Nanobody design against a dinitrogenase iron-molybdenum cofactor biosynthesis protein

The site on this Terrabacteria group protein mixes nonpolar side chains with charged and amide groups across helices and strands. Covering the former sheds water favorably, while burying the latter costs energy unless they find partners. A binder has to balance the two.

Target sequence: MRIAIPVQNNTKDTKVSTSFGRSPYFLIFDIKENVTQYIVNTAKDAQGGAGIKASQIIIDNKADVVITPQCGNNAYEVLKEAGIEVLESKGDIVEKNIIYYQNQKLNSLTDVHAGFHGAK

Starting nanobody: QVQLVESGGGSVQAGGSLRLSCAASGTSVSNFRKGWFRQAPGKEREGVAALSPDGGTTYYADSVKGRFTVSLDNAKNTVYLQMNSLKPEDTALYYCAAVYTIFDIGLDPEDYAYWGQGTQVTVSA

Modelled complex:
């Protein structure tokens, strides 16, 4: 089980990013191995389609779940078609969201944003 | 599925000792934070002791420091709580709990995800 979270920087005290497609990094937590990785989100500077490109980065990193405050509709569909669960984060504390996931306290992200703010 | 099964509860006189065991299955105990919690009738569940994933860091409630010791046996995939100098106020249902975590966390029950069914400890005056 690998959990992906958009994050603001690559440090232990990082916070959940308010942007999925243009977050600076993705945190990948592998529960089985108890291993954390920070992946540079190369999609953040895309001219368009940042959300879709970020979704491909998530897929390439073998995530099973994404925890994010928001996600564009096209990005959401890419993740869902790849069998990746997309959950709405609660607050910006990364560790709390990982605990909430394990306690089944996170809801599916159902309020996706159409064409997130110009991205395709 | 992570499953936790407690054992070793029972009745003992004040000043006595008990050793609780928590057998884990579905994962290695070295991969998650684990701890012991207790709930007396009419009270909120409270943290007793906790152990980091690698066993290197321990936490104790002030009420049990110096009397209780948490430990880990990786070969048996089991967590122990050694309870010495027991008092009547230690009477409670004792739970083993676990969570996967990136950072150290304390004894807040809301920070734990996987729970056993509990084992009763009764300490008579």
């Amino acid at each position: 089980m690998r959990i992906a979270i958009p994050v603001q920087n690559n440090t232990k005290d990082t916070k959940v990013s308010t942007s999925f497609g243009r977050s600076p990094y993705f945190l990948i937590f592998d529960i089985k191995e108890n291993v954390t990785q920070y992946i540079v989100n190369t999609a953040k500077d895309a001219q368009g389609g940042a959300g879709i490109k970020a979704s491909q980065i998530i897929i390439d990193n073998k995530a099973d779940v994404v925890i994010t405050p928001q996600c564009g509709n096209n990005a959401y569909e890419v993740l869902k078609e790849a069998g990746i669960e997309v959950l709405e984060s609660k607050g910006d504390i990364v560790e709390k969201n990982i605990i909430y996931y394990q306690n089944q306290k996170l809801n599916s992200l159902t309020d996706v944003h159409a064409g997130f703010h110009g991205a395709k | 599925q992570v499953q936790l099964v407690e054992s070793g509860g029972g009745s003992v006189q004040a000043g006595g000792s008990l050793r609780l065991s928590c057998a884990a299955s579905g994962t290695s105990v070295s991969n998650f934070r684990k701890g012991w919690f207790r709930q007396a009738p009419g009270k909120e569940r409270e943290g007793v002791a906790a152990l980091s994933p690698d066993g290197g860091t321990t936490y104790y409630a002030d009420s049990v420091k110096g009397r209780f010791t948490v430990s880990l046996d990786n070969a048996k995939n089991t967590v122990y709580l050694q309870m010495n100098s027991l008092k009547p106020e230690d009477t409670a249902l004792y739970y083993c709990a676990a969570v996967y975590t990136i950072f150290d966390i304390g004894l807040d029950p809301e920070d734990y995800a996987y729970w056993g069914q509990g084992t009763q400890v009764t300490v008579s005056a």

All structures and effects described here are computational predictions, not measurements. Numbering is sequential along each chain rather than by an antibody scheme. Every substitution is made in the template, the best binder so far. The starting nanobody binds in the model mainly through CDR3, which holds all the substituted positions except 31 (CDR1) and 53 (CDR2).

Design 1. Introducing asparagine in place of Asp111 and valine in place of Ala113 impairs predicted binding. In the template, Asp111 forms a salt bridge with target Lys96 and Ala113 rests against target Gln102. The variant has no reliable pose, so either lost charge or added bulk could be responsible.

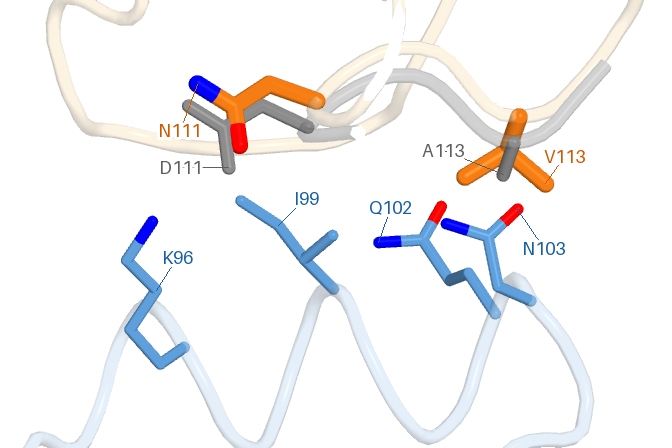
Valine in place of Ala113 and asparagine in place of Asp111 near target Lys96, Ile99 and Gln102, with old side chains gray, new ones orange and target residues blue. Throughout, dashed lines are the polar contacts of just the one model drawn; the description keeps to bonds found in a majority of the models.

Design 2. Predicted affinity for the variant with tyrosine in place of Pro53 and lysine in place of Phe103 goes down. Pro53 only grazes target Asn34, whereas Phe103 lies against target Lys12 and Glu95. Lysine might pair with that glutamate or be repelled by Lys12, but the complex is too uncertain to tell.

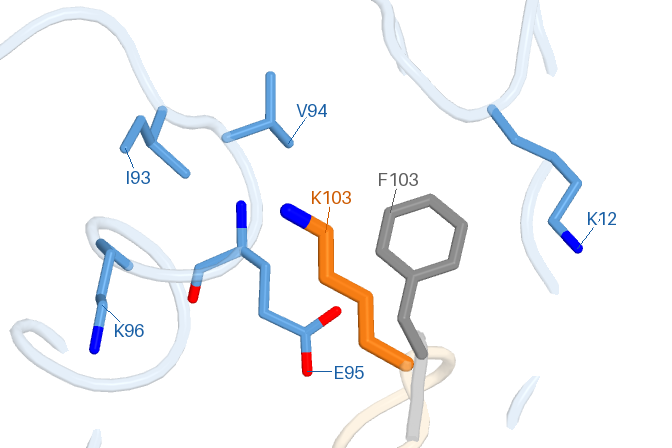
Lysine in place of Phe103, overlaid on the template's pose, near target Lys12 and Glu95.

Design 3. Consider asparagine in place of Thr101 and histidine in place of Ala113. Relative to the template, computed affinity is lowered. The substitutions remove the threonine that hydrogen-bonds to target Glu95 and put a ring where a methyl group meets target Gln102. No dependable structure shows which matters.

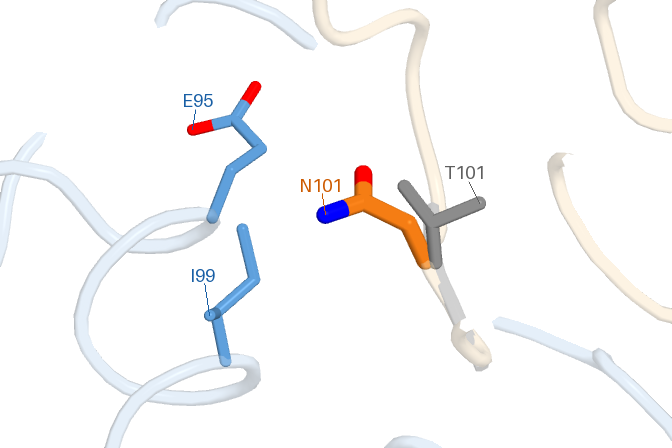
Asparagine in place of Thr101 near target Glu95 and Ile99.

Design 4. The binder bearing alanine in place of Thr101 and leucine in place of Ile102 is predicted to engage the target more tightly than the template does. Ala101 gives up the hydrogen bond to target Glu95, but the backbone of Leu102 now makes one. Leucine keeps isoleucine's packing on target Phe29 and Ile98, though not on Leu27. The threonine hydroxyl thus appears dispensable, and this design becomes the template.

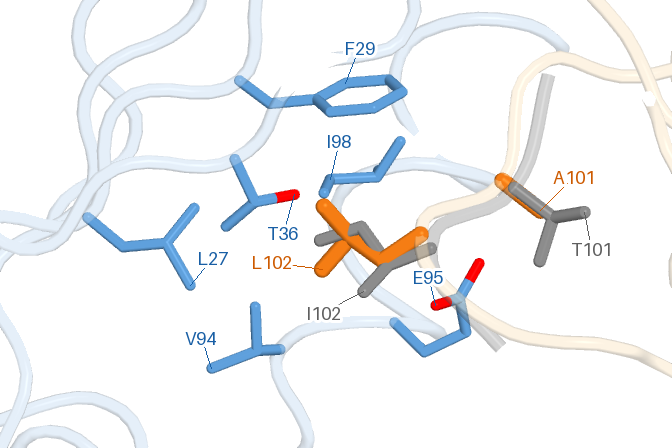
Leucine in place of Ile102 and alanine in place of Thr101 near target Phe29, Glu95 and Ile98.

Design 5. Together, arginine in place of Ala101, tryptophan in place of Phe103 and arginine in place of Tyr114 severely impair predicted binding. Ala101 sits close to target Phe29, Asn34 and Glu95, Phe103 meets target Lys12, and Tyr114 brushes target Gln102. Crowding or added charge may be at fault, but the variant cannot be placed with confidence.

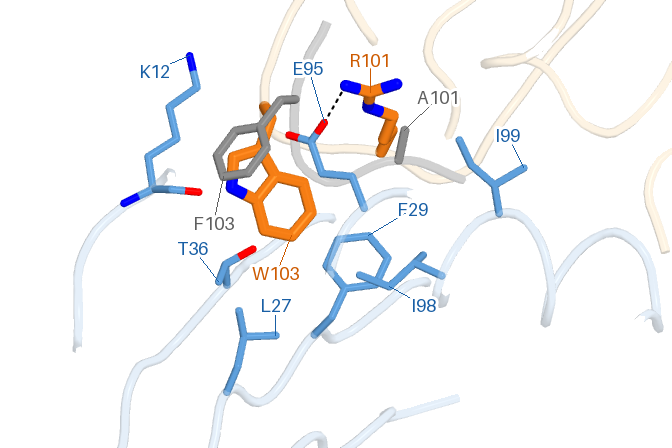
Arginine in place of Ala101 and tryptophan in place of Phe103 near target Lys12, Phe29 and Glu95.

Design 6. With threonine in place of both Ala101 and Leu102, predicted affinity falls, and no clear pose emerges. This sequence differs from the starting nanobody only at 102, which points to that threonine. A short, polar side chain probably covers target Phe29 and Ile98 poorly.

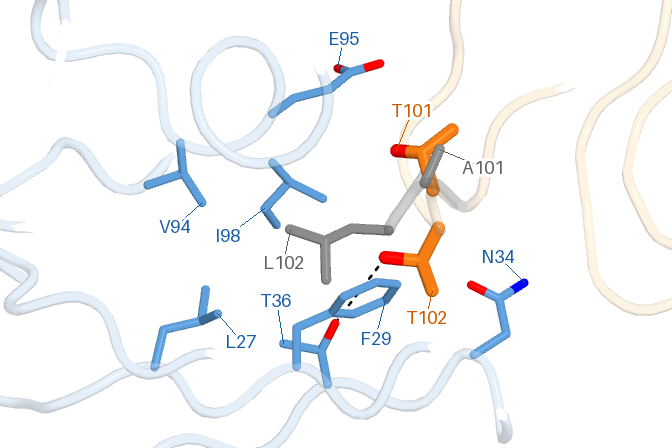
Threonine in place of Leu102 and Ala101 near target Phe29, Asn34 and Ile98.

Design 7. Take valine in place of Tyr100 and threonine in place of Tyr114. Modelled affinity is lowered. Val100 keeps the backbone hydrogen bond to target Gln102 and packs on target Phe29, Ile31 and Asn34, but loses the ring's packing on Gln102. Thr114 also loses its light touch there, so thinner coverage of that glutamine may explain the drop.

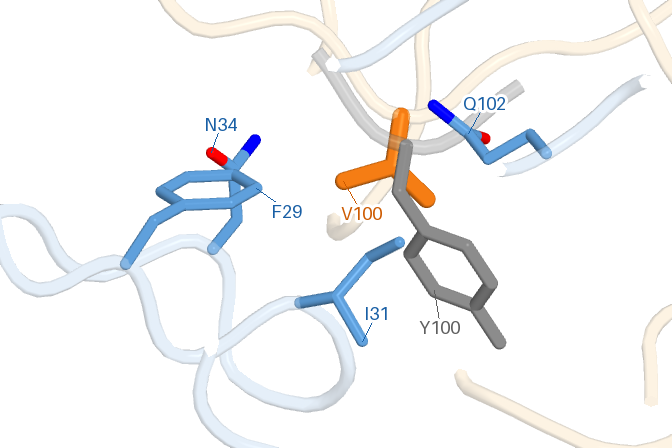
Valine in place of Tyr100 near target Phe29, Ile31, Asn34 and Gln102.

Design 8. The binder bearing isoleucine in place of Val99 and phenylalanine in place of both Tyr100 and Leu102 is predicted to bind far more tightly than the template. Binder Ile99 packs on target Ile99 and Gln102, which valine hardly reaches, and Phe100 preserves tyrosine's contacts. Phe102 adds target Thr36 to Phe29 and Ile98, while binder Phe103 moves from target Lys12 onto Ile98 and Ile99. The backbone hydrogen bonds from 102 and 103 to target Glu95 disappear, suggesting that fuller nonpolar burial outweighs them. All three substitutions carry forward.

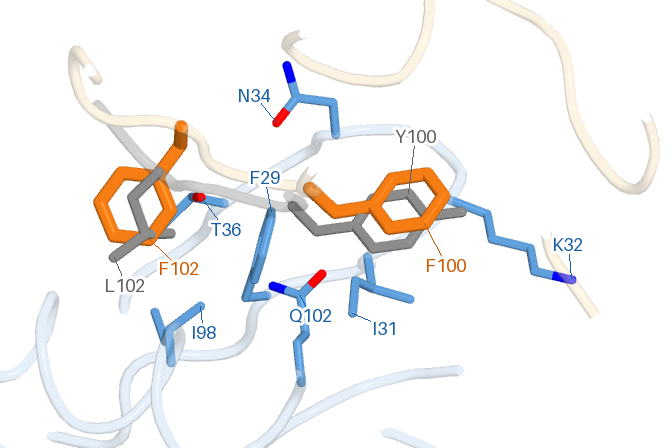
Phenylalanine in place of Leu102 and Tyr100 near target Phe29, Ile31, Thr36, Ile98 and Gln102.

Design 9. Serine in place of Ile99, with leucine in place of Tyr114, greatly weakens computed binding. Serine is probably too small and polar to replace isoleucine against target Ile99 and Gln102. Tyr114 has little contact to lose, but without a trustworthy pose its part remains open.

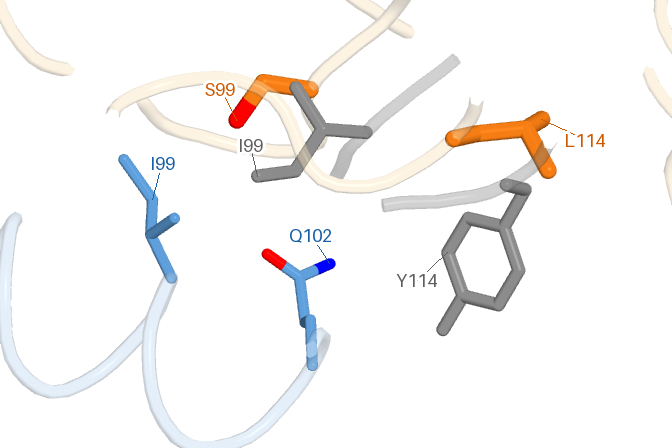
Serine in place of Ile99 and leucine in place of Tyr114 near target Ile99 and Gln102.

Design 10. Predicted affinity for the variant with valine in place of Ala101 and tyrosine in place of Phe103 drops sharply. Val101 packs on target Glu95 and Ile99, where alanine skims Phe29 and Asn34. Tyr103 leaves target Ile98 and Ile99, hydrogen-bonding to the backbone of target Lys12 and, through its own backbone, to Glu95. These polar gains seem a poor exchange for burying the ring.

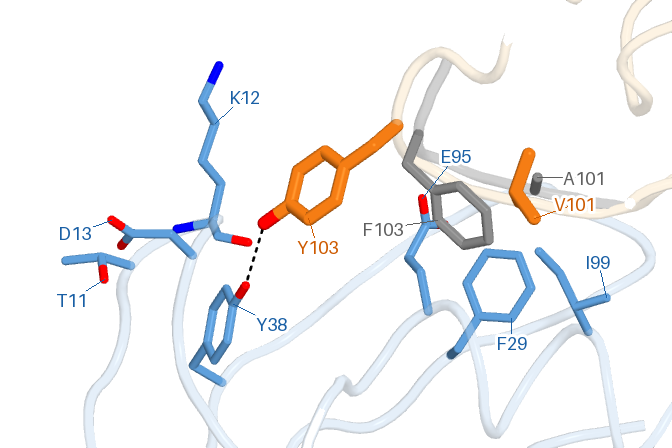
Tyrosine in place of Phe103 and valine in place of Ala101 near target Lys12, Glu95 and Ile99.

Design 11. Consider proline in place of Ala101 and tryptophan in place of Tyr112. Expected affinity is much lower, and the pose is unresolved. Both original residues touch lightly, Ala101 at target Phe29 and Asn34 and Tyr112 at target Asn103, so lost contacts explain little. Proline may distort the loop.

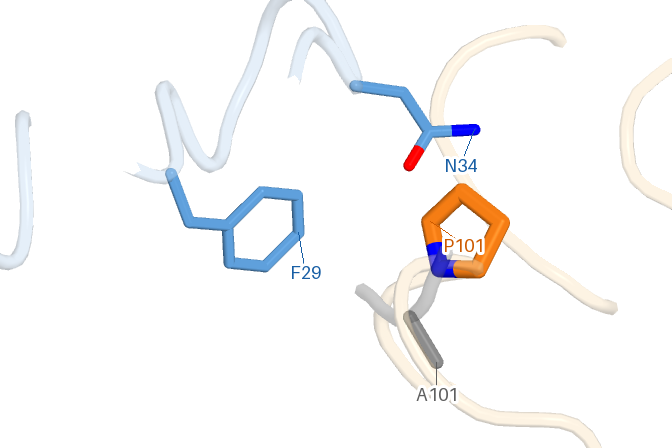
Proline in place of Ala101, overlaid on the template's pose, near target Phe29 and Asn34.

Design 12. The binder bearing histidine in place of Phe102, phenylalanine in place of Tyr112 and leucine in place of Ala113 holds the target far less tightly in the prediction. Histidine brings polar nitrogens to the ring that covers target Phe29, Thr36 and Ile98, and leucine may crowd target Gln102. With no credible pose, the effects cannot be separated.

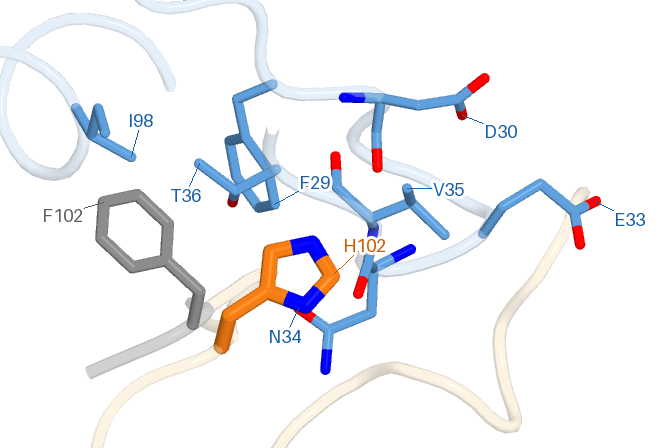
Histidine in place of Phe102, overlaid on the template's pose, near target Phe29, Thr36 and Ile98.

Design 13. Introducing arginine in place of Asn31 and tryptophan in place of Phe102 improves predicted binding. Where asparagine only grazes the target, Arg31 forms a salt bridge with target Glu33, and hydrogen-bonds to the backbone of target Lys32 and through its own backbone to Asn34. Trp102 retains phenylalanine's contacts and extends to target Leu27 and Val94. Charge pairing and broader burial could both contribute, and this design becomes the template.

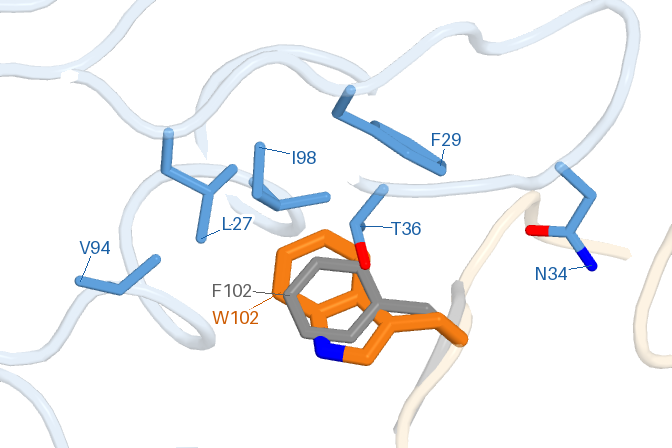
Tryptophan in place of Phe102 near target Leu27, Phe29, Thr36, Val94 and Ile98.

Design 14. With leucine in place of Phe100 and phenylalanine in place of Tyr114, computed affinity falls steeply. Leu100 keeps target Ile31 and the backbone hydrogen bond to Gln102, but no longer packs on Phe29 or Gln102. Position 114 still just brushes the target, so the missing ring at 100 is the likelier cause. Binder Arg31 also loses packing on target Glu33, and a restored salt bridge from binder Asp111 to target Lys96 does not compensate.

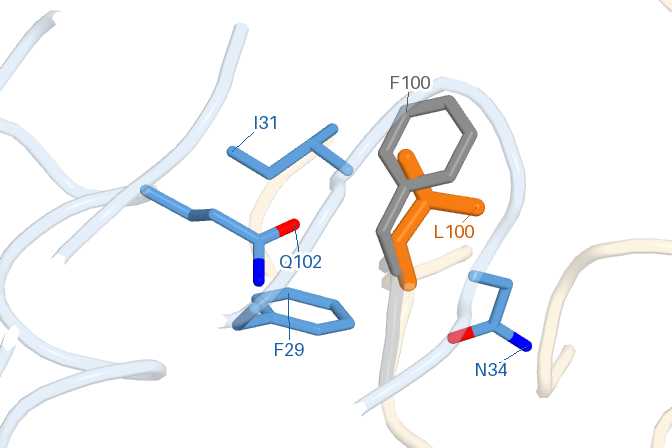
Leucine in place of Phe100 near target Phe29, Ile31 and Gln102.

Design 15. Take valine in place of Ile99, tyrosine in place of Phe100 and phenylalanine in place of Trp102. Predicted affinity is greatly lowered. Val99 scarcely reaches target Ile99 and Gln102, and Phe102 gives up target Leu27, Thr36 and Val94, while Tyr100 keeps the same partners. Reduced packing plausibly dominates, despite a backbone hydrogen bond from 102 to target Glu95 and the salt bridge to target Lys96.

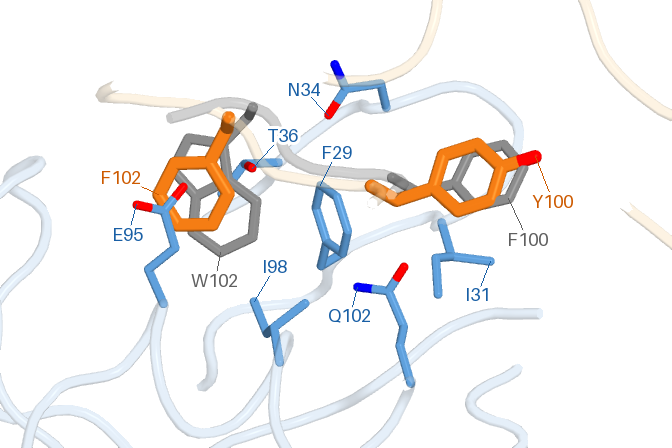
Phenylalanine in place of Trp102 and tyrosine in place of Phe100 near target Phe29, Ile31, Thr36 and Ile98.

Design 16. The binder bearing tyrosine in place of Phe100 and serine in place of Ala101 is modelled to bind far less tightly than the template. Local contacts do not explain this: Tyr100 adds target Lys32, and Ser101 keeps the backbone hydrogen bond to target Asn34. However, binder Trp102 loses target Thr36 and binder Phe103 loses target Ile98 and Ile99. The added hydroxyls may shift the loop, even as the bridge to target Lys96 returns.

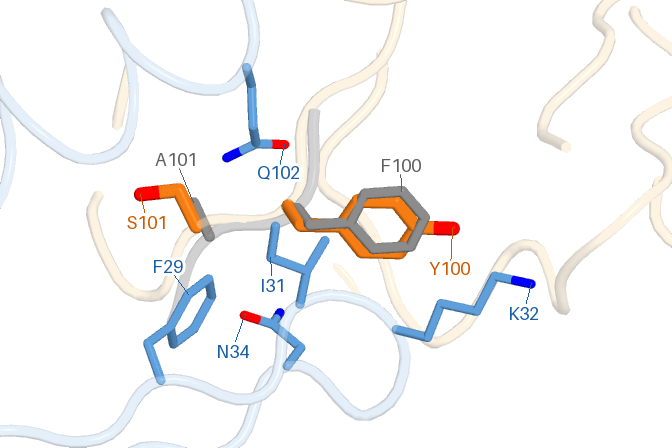
Tyrosine in place of Phe100 and serine in place of Ala101 near target Phe29, Lys32 and Asn34.

Design 17. Glutamine in place of Ile99, with tyrosine in place of both Asp111 and Ala113, badly impairs predicted binding. The original residues cover target Ile99 and Gln102 between them. An amide and two large rings may not fit there, though the variant yields no firm pose to check.

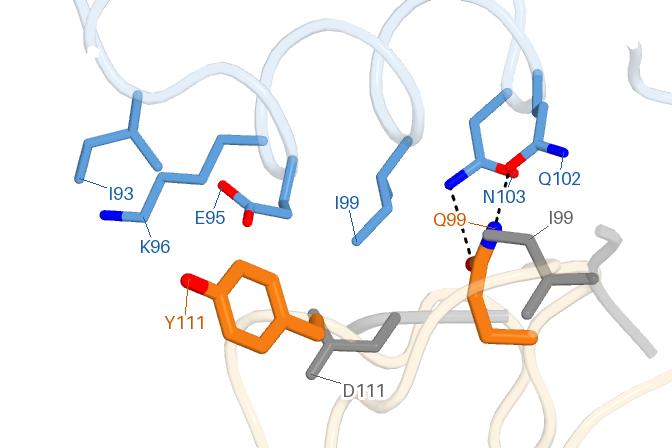
Glutamine in place of Ile99 and tyrosine in place of Asp111 near target Lys96, Ile99 and Gln102.

Design 18. Predicted affinity for the variant with asparagine in place of Arg31 and threonine in place of Ala101 goes down sharply. Asn31 still hydrogen-bonds to the backbone of target Lys32 but cannot form the salt bridge to Glu33. Both positions lose their backbone hydrogen bonds to target Asn34, and binder Phe103 slips from target Ile98 and Ile99 toward Val94. Either substitution could drive the loss.

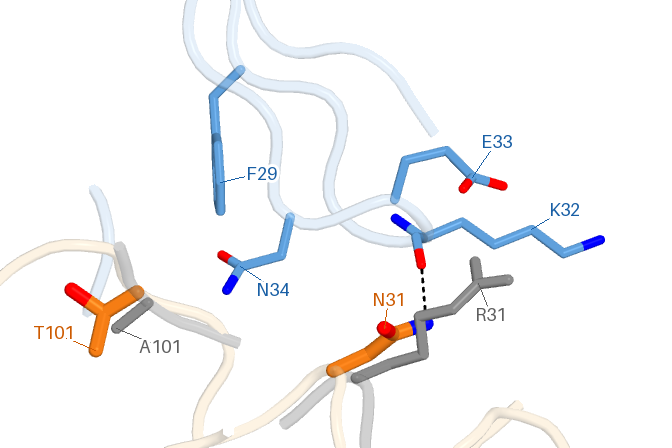
Asparagine in place of Arg31 and threonine in place of Ala101 near target Lys32, Glu33 and Asn34.

Design 13 is the best overall, with a confidently modelled interface and far stronger predicted binding than the starting nanobody. It differs from the start at Arg31, Ile99, Phe100, Ala101 and Trp102.

Final sequence: QVQLVESGGGSVQAGGSLRLSCAASGTSVSRFRKGWFRQAPGKEREGVAALSPDGGTTYYADSVKGRFTVSLDNAKNTVYLQMNSLKPEDTALYYCAAIFAWFDIGLDPEDYAYWGQGTQVTVSA

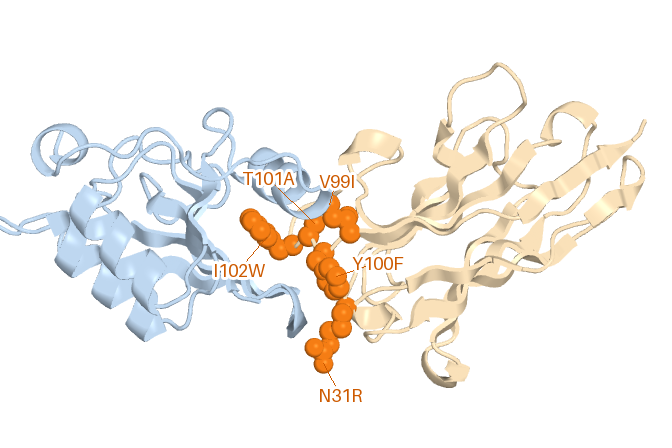
The final complex, with the target pale blue, the binder pale orange and side chains that differ from the start as orange spheres.

The predictions favor a nonpolar CDR3 spanning the target's strands and helices. In the binder, that means tryptophan at 102 over target Leu27, Phe29, Thr36, Val94 and Ile98; phenylalanine at 100 against target Phe29, Ile31 and Gln102; phenylalanine at 103 on target Glu95, Ile98 and Ile99; and isoleucine at 99 against target Ile99 and Gln102. Small alanines suit 101 and 113. Polar anchoring comes from binder Arg31 at target Glu33 and from the backbone of binder residues 100, 101 and 112 at target Gln102, Asn34 and Asn103, respectively.

The predictions disfavor polar side chains at binder positions 99, 102 and 103, loss of the ring at 100, bulk at 101 or 113, and trading nonpolar packing for bonds to target Lys12, Glu95 or Lys96. Because every design combines substitutions, these preferences are firmer as a pattern than at any single position.